A minibinder against a universal stress protein from Actinomycetes

The binder covers a patch of this universal stress protein where a helix runs beside a strand. Nonpolar side chains form the middle of the patch, with glutamates toward its edges.

Target sequence: MKRIVVGVDGSPEATRAAERAAELAHGLGAELHVVCAYEHLEVERLRQGSEVLVRSTEADAEEKAVGVAKELQARHQTLVLAPYAVEGKPGEVLVRVAEEHDADIIVVGNKRVQGLARVLGSIARDVASRAHCDVFVAHTHER

Starting binder, 73 residues: SNYPPAAFKDPKIVEKMKQAMALIKKKGIKNISPQTAKELFKEVGYDLDKEGVSEDILKAIKMALLFFVYMNQ

Predicted complex (target, then binder):
Amino acid sequence: MKRIVVGVDGSPEATRAAERAAELAHGLGAELHVVCAYEHLEVERLRQGSEVLVRSTEADAEEKAVGVAKELQARHQTLVLAPYAVEGKPGEVLVRVAEEHDADIIVVGNKRVQGLARVLGSIARDVASRAHCDVFVAHTHER
Amino acid sequence: SNYPPAAFKDPKIVEKMKQAMALIKKKGIKNISPQTAKELFKEVGYDLDKEGVSEDILKAIKMALLFFVYMNQ
Repeated sequence: MKRIVVGVDGSPEATRAAERAAELAHGLGAELHVVCAYEHLEVERLRQGSEVLVRSTEADAEEKAVGVAKELQARHQTLVLAPYAVEGKPGEVLVRVAEEHDADIIVVGNKRVQGLARVLGSIARDVASRAHCDVFVAHTHER
Repeated sequence: SNYPPAAFKDPKIVEKMKQAMALIKKKGIKNISPQTAKELFKEVGYDLDKEGVSEDILKAIKMALLFFVYMNQ
């Protein structure tokens, strides 16, 4: 079974990259691993009347990964999806996850276009320089 | 270090995961914690504590069950 890894962060750009990764995974018969990185574990307790709400950066990342996976599953009913939240910097997390799972492809978004030149985001550059598998740079800007 | 597809590569865990998901649906479970995952796996005959699974594997099992809950809402 081929494996594809994609990073998400709750932004529309990352979600578009995840959709491109799902299209690749469908075409290849691959599983898609949807990863949201959180750089530091932070836990917050919020008091509201007699109730206490516990929030954490880990739980936020879990919800982002599961939410994107749910949207992808609705559009790709037979796709094998695995959402995850992983502590670390996004580029390092993506490379580490890909190595641990012998992923065939890491999908990263192109962060932005500025003027006449395209600017690769730091995540895409970090992944491209460190990955031992194929890296797919998905176009994520609407035009 | 903490991505855990070893849980998805182990046929025993995969089989028990399917049984746990059936229990989630039967019982109407709406939330998954690490403790909920342990209880569900114990009920289907796989004591995660006795098997000595790592925290990374437990988190992966929790995430798979949580995703299943989200898909059934």

All structures and binding changes described here are computed predictions, not measurements.

The starting binder relies mainly on its third helix. Its M63, L66, F67, Y70 and M71 cover the area around target V66, A69, K70 and P83, while its K59 and K62 form salt bridges with target E58 and E62. Its N-terminal loop also reaches the target. Each step mutates the parent, meaning the best binder so far.

Step 1, P5V/F67M, is predicted to be strongly affinity-reducing. In the parent, P5 only grazes target H101, but F67 lies against target A69, K70, L81 and P83. The variant has no reliable bound pose and is dropped. Flexible methionine may fill the ring's place poorly, though the loss of proline could also matter.

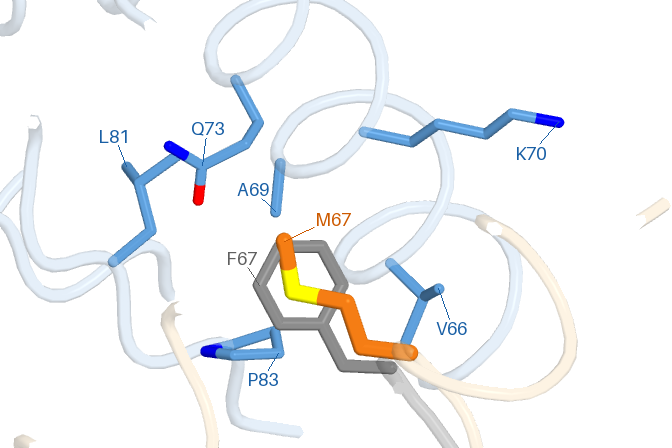
F67M beside target V66, A69, K70, Q73, L81 and P83, with the old side chain gray, the new one orange and target residues blue. These views use one predicted model apiece and draw its polar contacts as dashes; the text follows the consensus of the predictions, so the two can differ.

Step 2 sets S1Y/F67D against the parent, and predicted binding is far worse. S1 has only a marginal contact with target R96, so suspicion falls on the aspartate, which would bury a charge in a largely nonpolar site. No dependable complex emerges, and the parent stays.

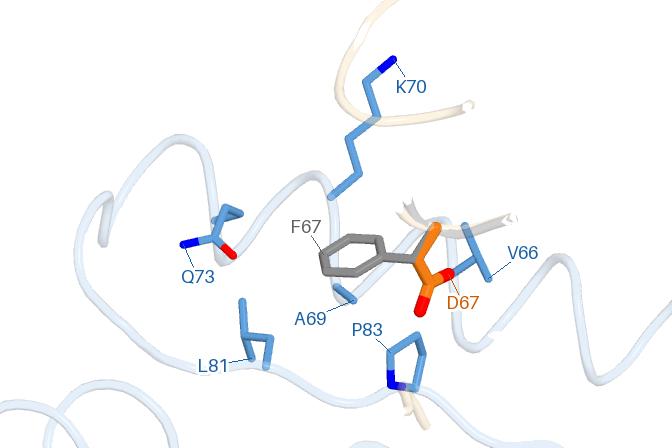
F67D laid onto the parent's pose, near target V66, A69, K70, L81 and P83.

In step 3, A6S/A64Q/F67L improves predicted affinity. Leucine keeps the contacts with target A69 and K70 and reaches target V66 in place of L81 and P83. Q64 brushes the target strand from L81 to P83, which alanine does not, while loop position 6 has no lasting contact before or after. Binder M63, Y70 and M71 also gain packing. A smaller hydrophobe may let the helix settle more closely, but the credit cannot be divided. All three mutations are carried forward.

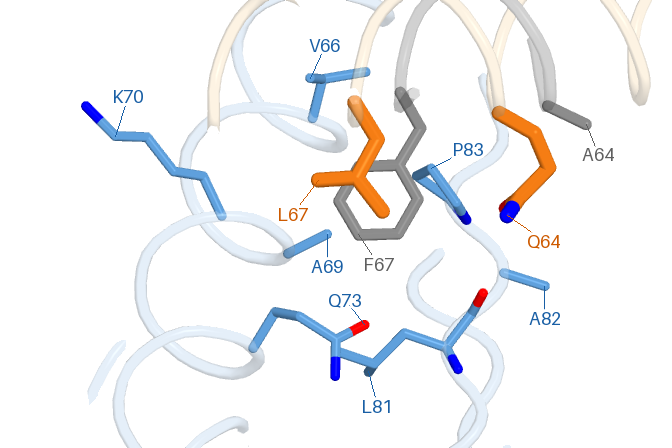
F67L and A64Q with target V66, A69, K70 and L81 to P83.

What Q64V/Y70F does to modelled binding in step 4 is reduce it sharply. The parent's Y70 rests on target V66, G67 and K70, and the variant cannot be placed with confidence. Phenylalanine removes a hydroxyl, and β-branched valine suits a helix less well than glutamine, so either could be responsible. Neither is kept.

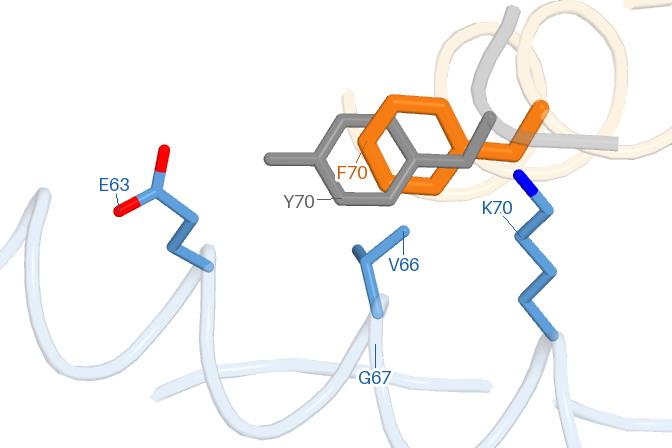
Y70F near target E63, V66, G67 and K70.

Step 5, N2F/Q64W, is computed to be about affinity-neutral. Loop position 2, previously free, now meets target Q73, and W64 hydrogen-bonds to the backbone of target L81. The pose shifts, with M63 gaining target Y84 and Y70 losing its packing against target K70. Gains and losses appear to cancel, and the parent stands.

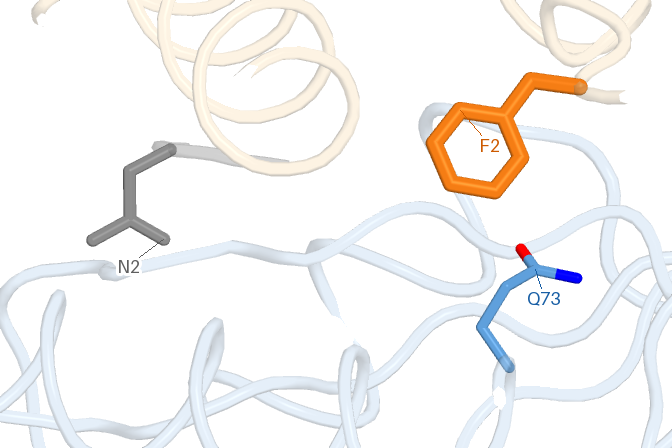
N2F beside target Q73, with the parent laid onto the new pose.

In step 6, S1N/K59L compares with the parent as far worse in predicted binding. S1 has no stable partner in this parent, whereas K59 pairs with target E58. Leucine cannot make that salt bridge, which may explain why no credible pose is found. The pair is discarded.

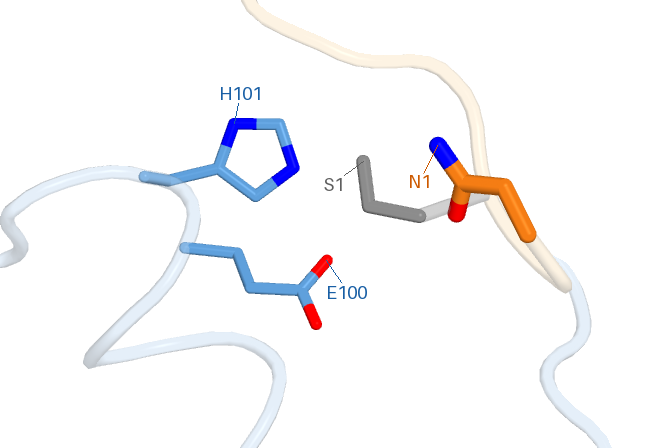
S1N near target E100 and H101.

In step 7, A7Q/N31D raises the expected affinity. Where alanine makes no lasting contact, Q7 reaches from the loop to hydrogen-bond with target Y84 and lie against both Y84 and H101. Binder Y3 gains target V80, while M71 loses target A74. Binder position 31 stays off the interface, making the longer, polar glutamine the likelier contributor. Both mutations enter the parent.

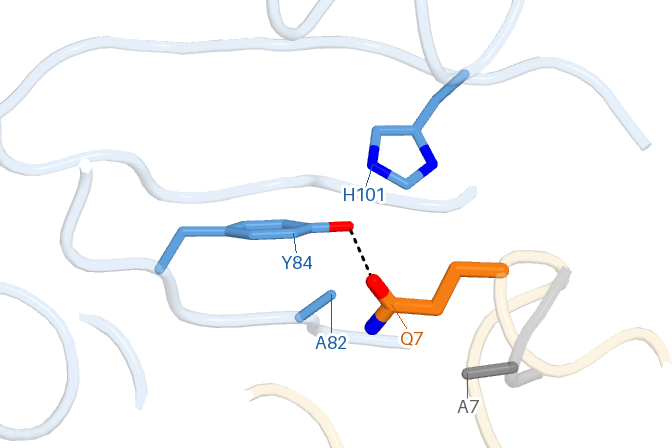
A7Q with target A82, Y84 and H101, the parent laid onto the new pose.

The effect of N2S/P5Q/Y70R in step 8 is a large fall in predicted binding. N2 has no regular contact to lose, but P5 sits on target V80 and A82, and Y70 on the target helix. Arginine would replace that ring with a positive charge near target K70, a plausible liability. The variant lacks a trustworthy pose and is set aside.

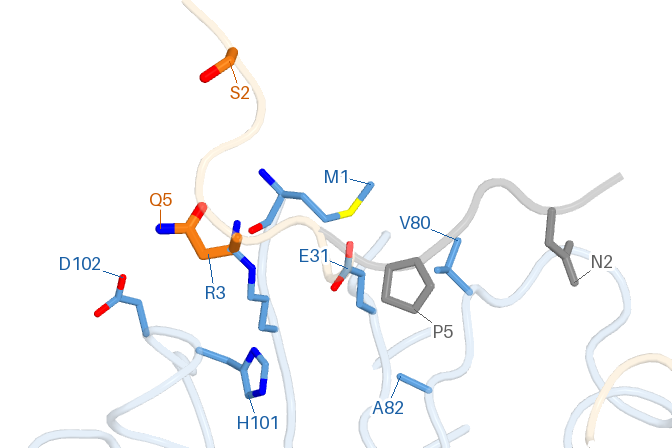
P5Q and N2S laid onto the parent's pose, near target R3, E31, V80, A82 and H101.

Step 9, Y3F/P34S, is predicted to be affinity-enhancing. Y3 touches target M1 and V80, yet F3 holds no steady contact, and position 34 in the second helix has none in either form. The contacts do not explain the gain. Both mutations are carried forward.

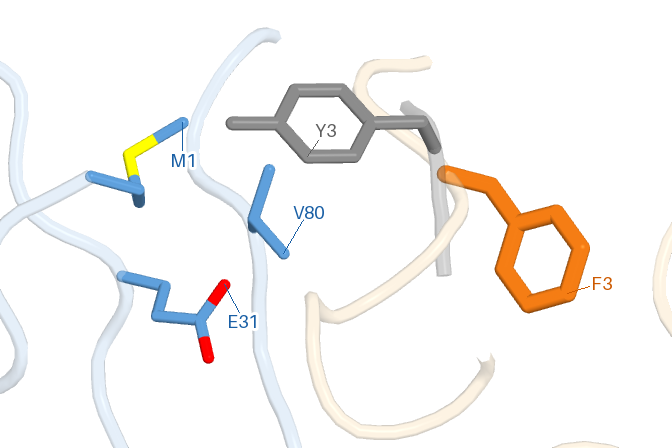
Y3F with target M1, E31 and V80.

Step 10 sets Q19E/V44A against the new parent, and modelled binding is roughly equivalent. These positions, in the first and second helices, engage the target neither before nor after, which fits the result. The parent is unchanged.

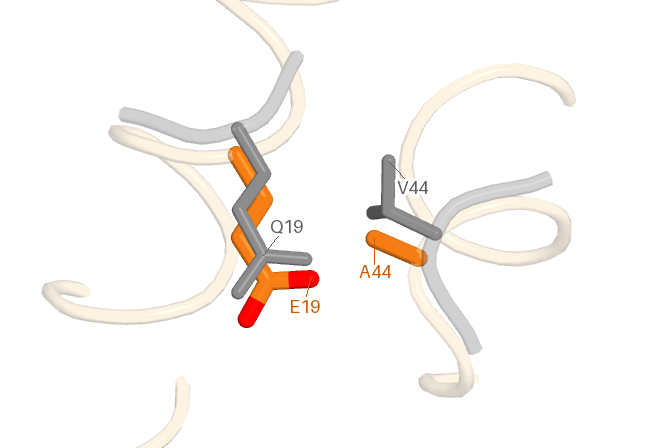
Q19E and V44A, with no target residue close enough to draw.

In step 11, P5E/I57E leaves predicted affinity about as it is. E5 gives up proline's packing on target V80 and A82, and position 57 in the third helix remains out of contact. The loop seems to compensate: S6 loses its hydrogen bonds to target E31 and Q7 its packing on target Y84, but N2 gains target Q73 and a backbone hydrogen bond with target L81, and P4 meets target E31. Neither mutation is adopted.

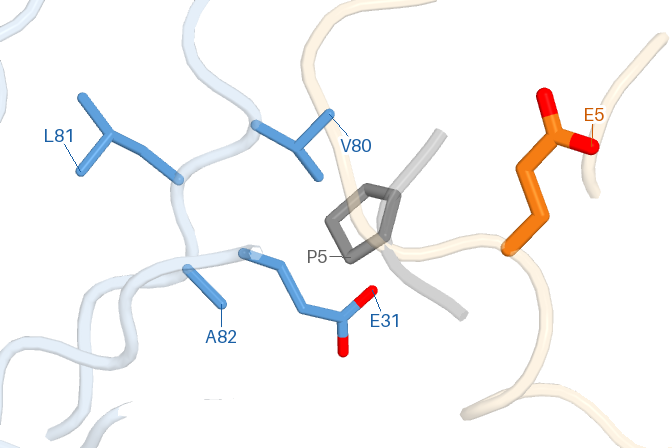
P5E near target E31, V80, L81 and A82.

What M63W/Y70H does to computed binding in step 12 is weaken it greatly. M63 nestles among target E62, V66, P83 and Y84, where tryptophan may be too bulky, and histidine offers the target helix a smaller, more polar ring than tyrosine. The variant has no reliable pose to distinguish these explanations, and the parent stays.

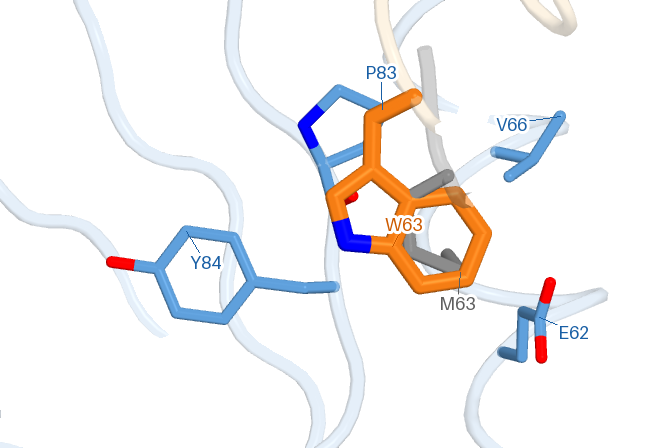
M63W among target E62, V66, P83 and Y84.

Step 13, L67I/Y70L/M71L, is modelled as strongly affinity-reducing. The parent's three residues cover the target helix from V66 to Q73, with L67 also reaching target P83. All the replacements are hydrophobic, yet no convincing complex results, suggesting that shape matters as well as nonpolar character. The variant is dropped.

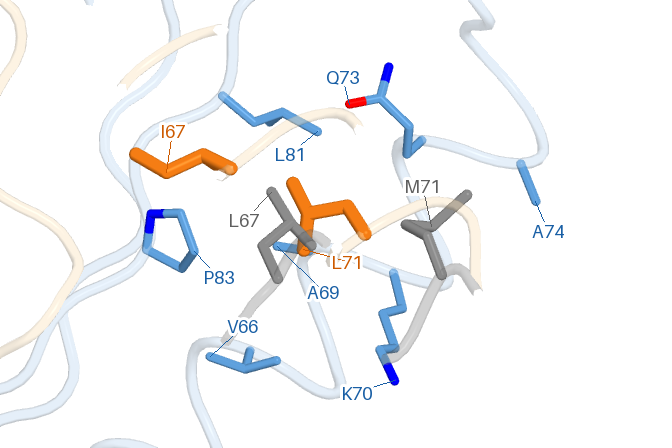
M71L and L67I with target V66, A69, K70, Q73 and P83.

In step 14, Q7P/L66R falls far below the parent in predicted binding. Proline removes the amide that bonds to target Y84, and arginine puts a charge where leucine meets target V66. Either could account for the lack of a dependable pose, and neither is retained.

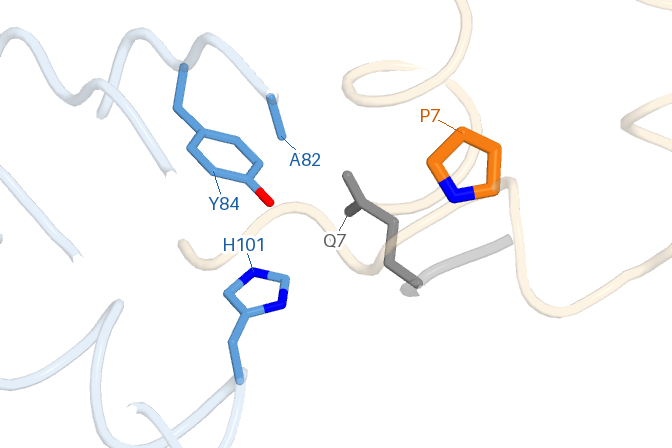
Q7P laid onto the parent's pose, near target A82, Y84 and H101.

In step 15, Q19E/I57E leaves expected affinity essentially unchanged. Neither position holds a target contact before or after. The loop again trades partners, with N2 bonding to the backbone of target L81 and P4 meeting target E31 and V80, while P5 loses its packing and S6 its backbone hydrogen bond. The parent stands.

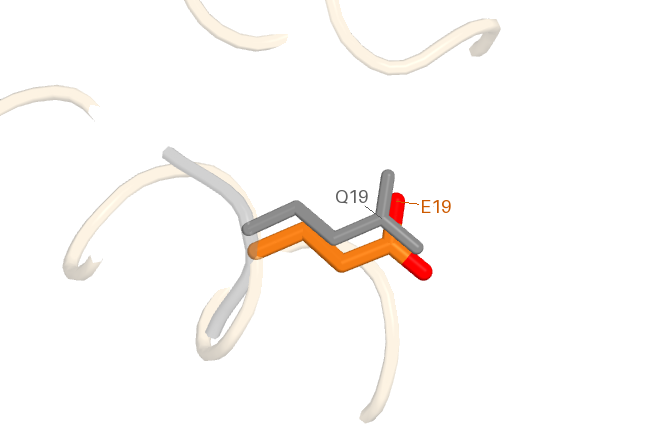
Q19E, with no target residue near enough to show.

The effect of P5E/Q64L/Y70K in step 16 is a steep loss of modelled binding. P5E removes the ring lying on target V80 and A82, but is tolerated in step 11, which points to the other mutations. Leucine cannot make the side-chain hydrogen bond that Q64 now offers the backbone of target L81, and lysine would put a like charge beside target K70 in place of tyrosine's packing. The variant has no secure pose and is discarded.

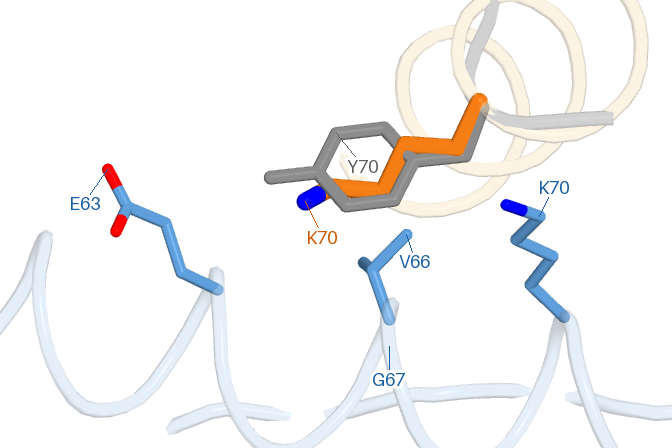
Y70K laid onto the parent's pose, near target E63, V66, G67 and K70.

Step 17, K59E/K62R, is predicted to be severely affinity-reducing. The parent's lysines pair with target E58 and E62. Arginine preserves the charge, but glutamate would turn attraction into repulsion, making K59E the likelier reason that the variant cannot be placed reliably. The lysines stay.

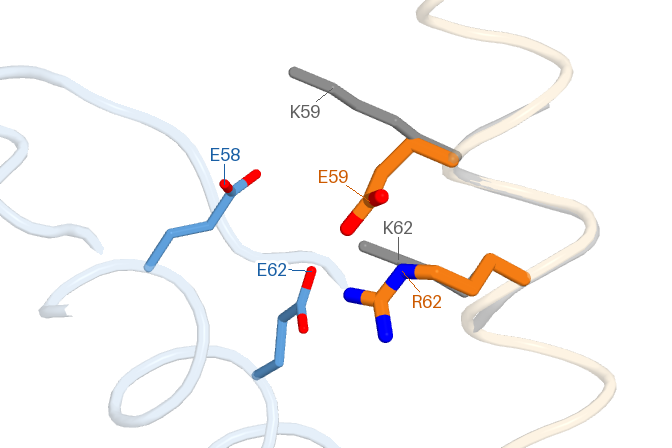
K59E and K62R laid onto the parent's pose, with target E58 and E62.

Step 18 sets S6A/Q7T/L67F against the parent, and predicted binding is worse. A6 keeps a backbone hydrogen bond to target E31 but loses serine's side-chain bonds to target R3 and E31. T7 still bonds to target Y84 and touches H101, but no longer packs against Y84. F67 gains target L81 at the expense of V66 and K70. Binder Y70 gains a backbone hydrogen bond to target K70 but leaves G67, and Q64 loses its bond to the target strand. The result fits a preference for leucine at position 67 without isolating it, and the parent is kept.

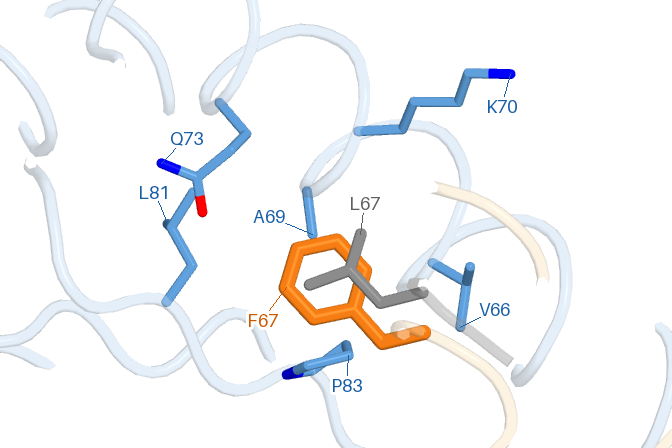
L67F with target V66, A69, K70, Q73, L81 and P83.

The best design is the one from step 9. It carries Y3F/A6S/A7Q/N31D/P34S/A64Q/F67L, has a confidently modelled interface, and is predicted to bind far better than the start.

Final sequence: SNFPPSQFKDPKIVEKMKQAMALIKKKGIKDISSQTAKELFKEVGYDLDKEGVSEDILKAIKMQLLLFVYMNQ

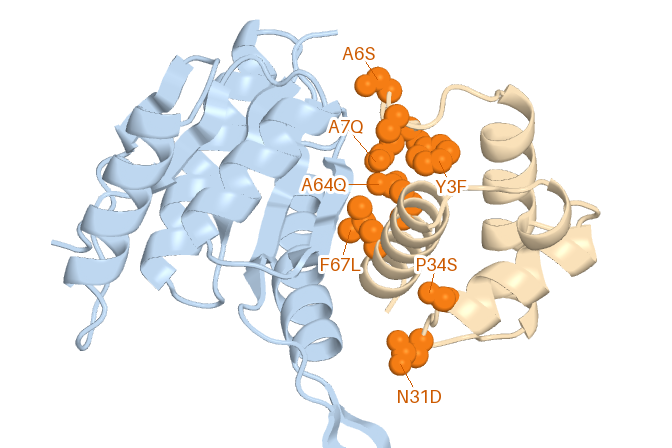
The whole final complex, with the target pale blue, the binder pale orange and side chains that differ from the start as orange spheres.

The predictions favor a binder helix with a closely fitted hydrophobic face: methionine at 63 and 71, leucine at 66 and 67, and tyrosine at 70, covering the area around target V66, A69, K70 and P83. Beside it they favor lysines at 59 and 62 opposite target E58 and E62, and a hydrogen-bond donor at 64 for the backbone of target L81. In the loop, S6 suits target R3 and E31, and Q7 suits target Y84 and H101. Binder positions 5, 19, 44 and 57 tolerate some change.

The predictions argue against putting charge into the hydrophobic face, enlarging M63, removing the positive charge at 59, or replacing Y70. Every variant lacking that tyrosine fares far worse, although each also carries other mutations, so this preference, like the rest, is an inference from combined changes.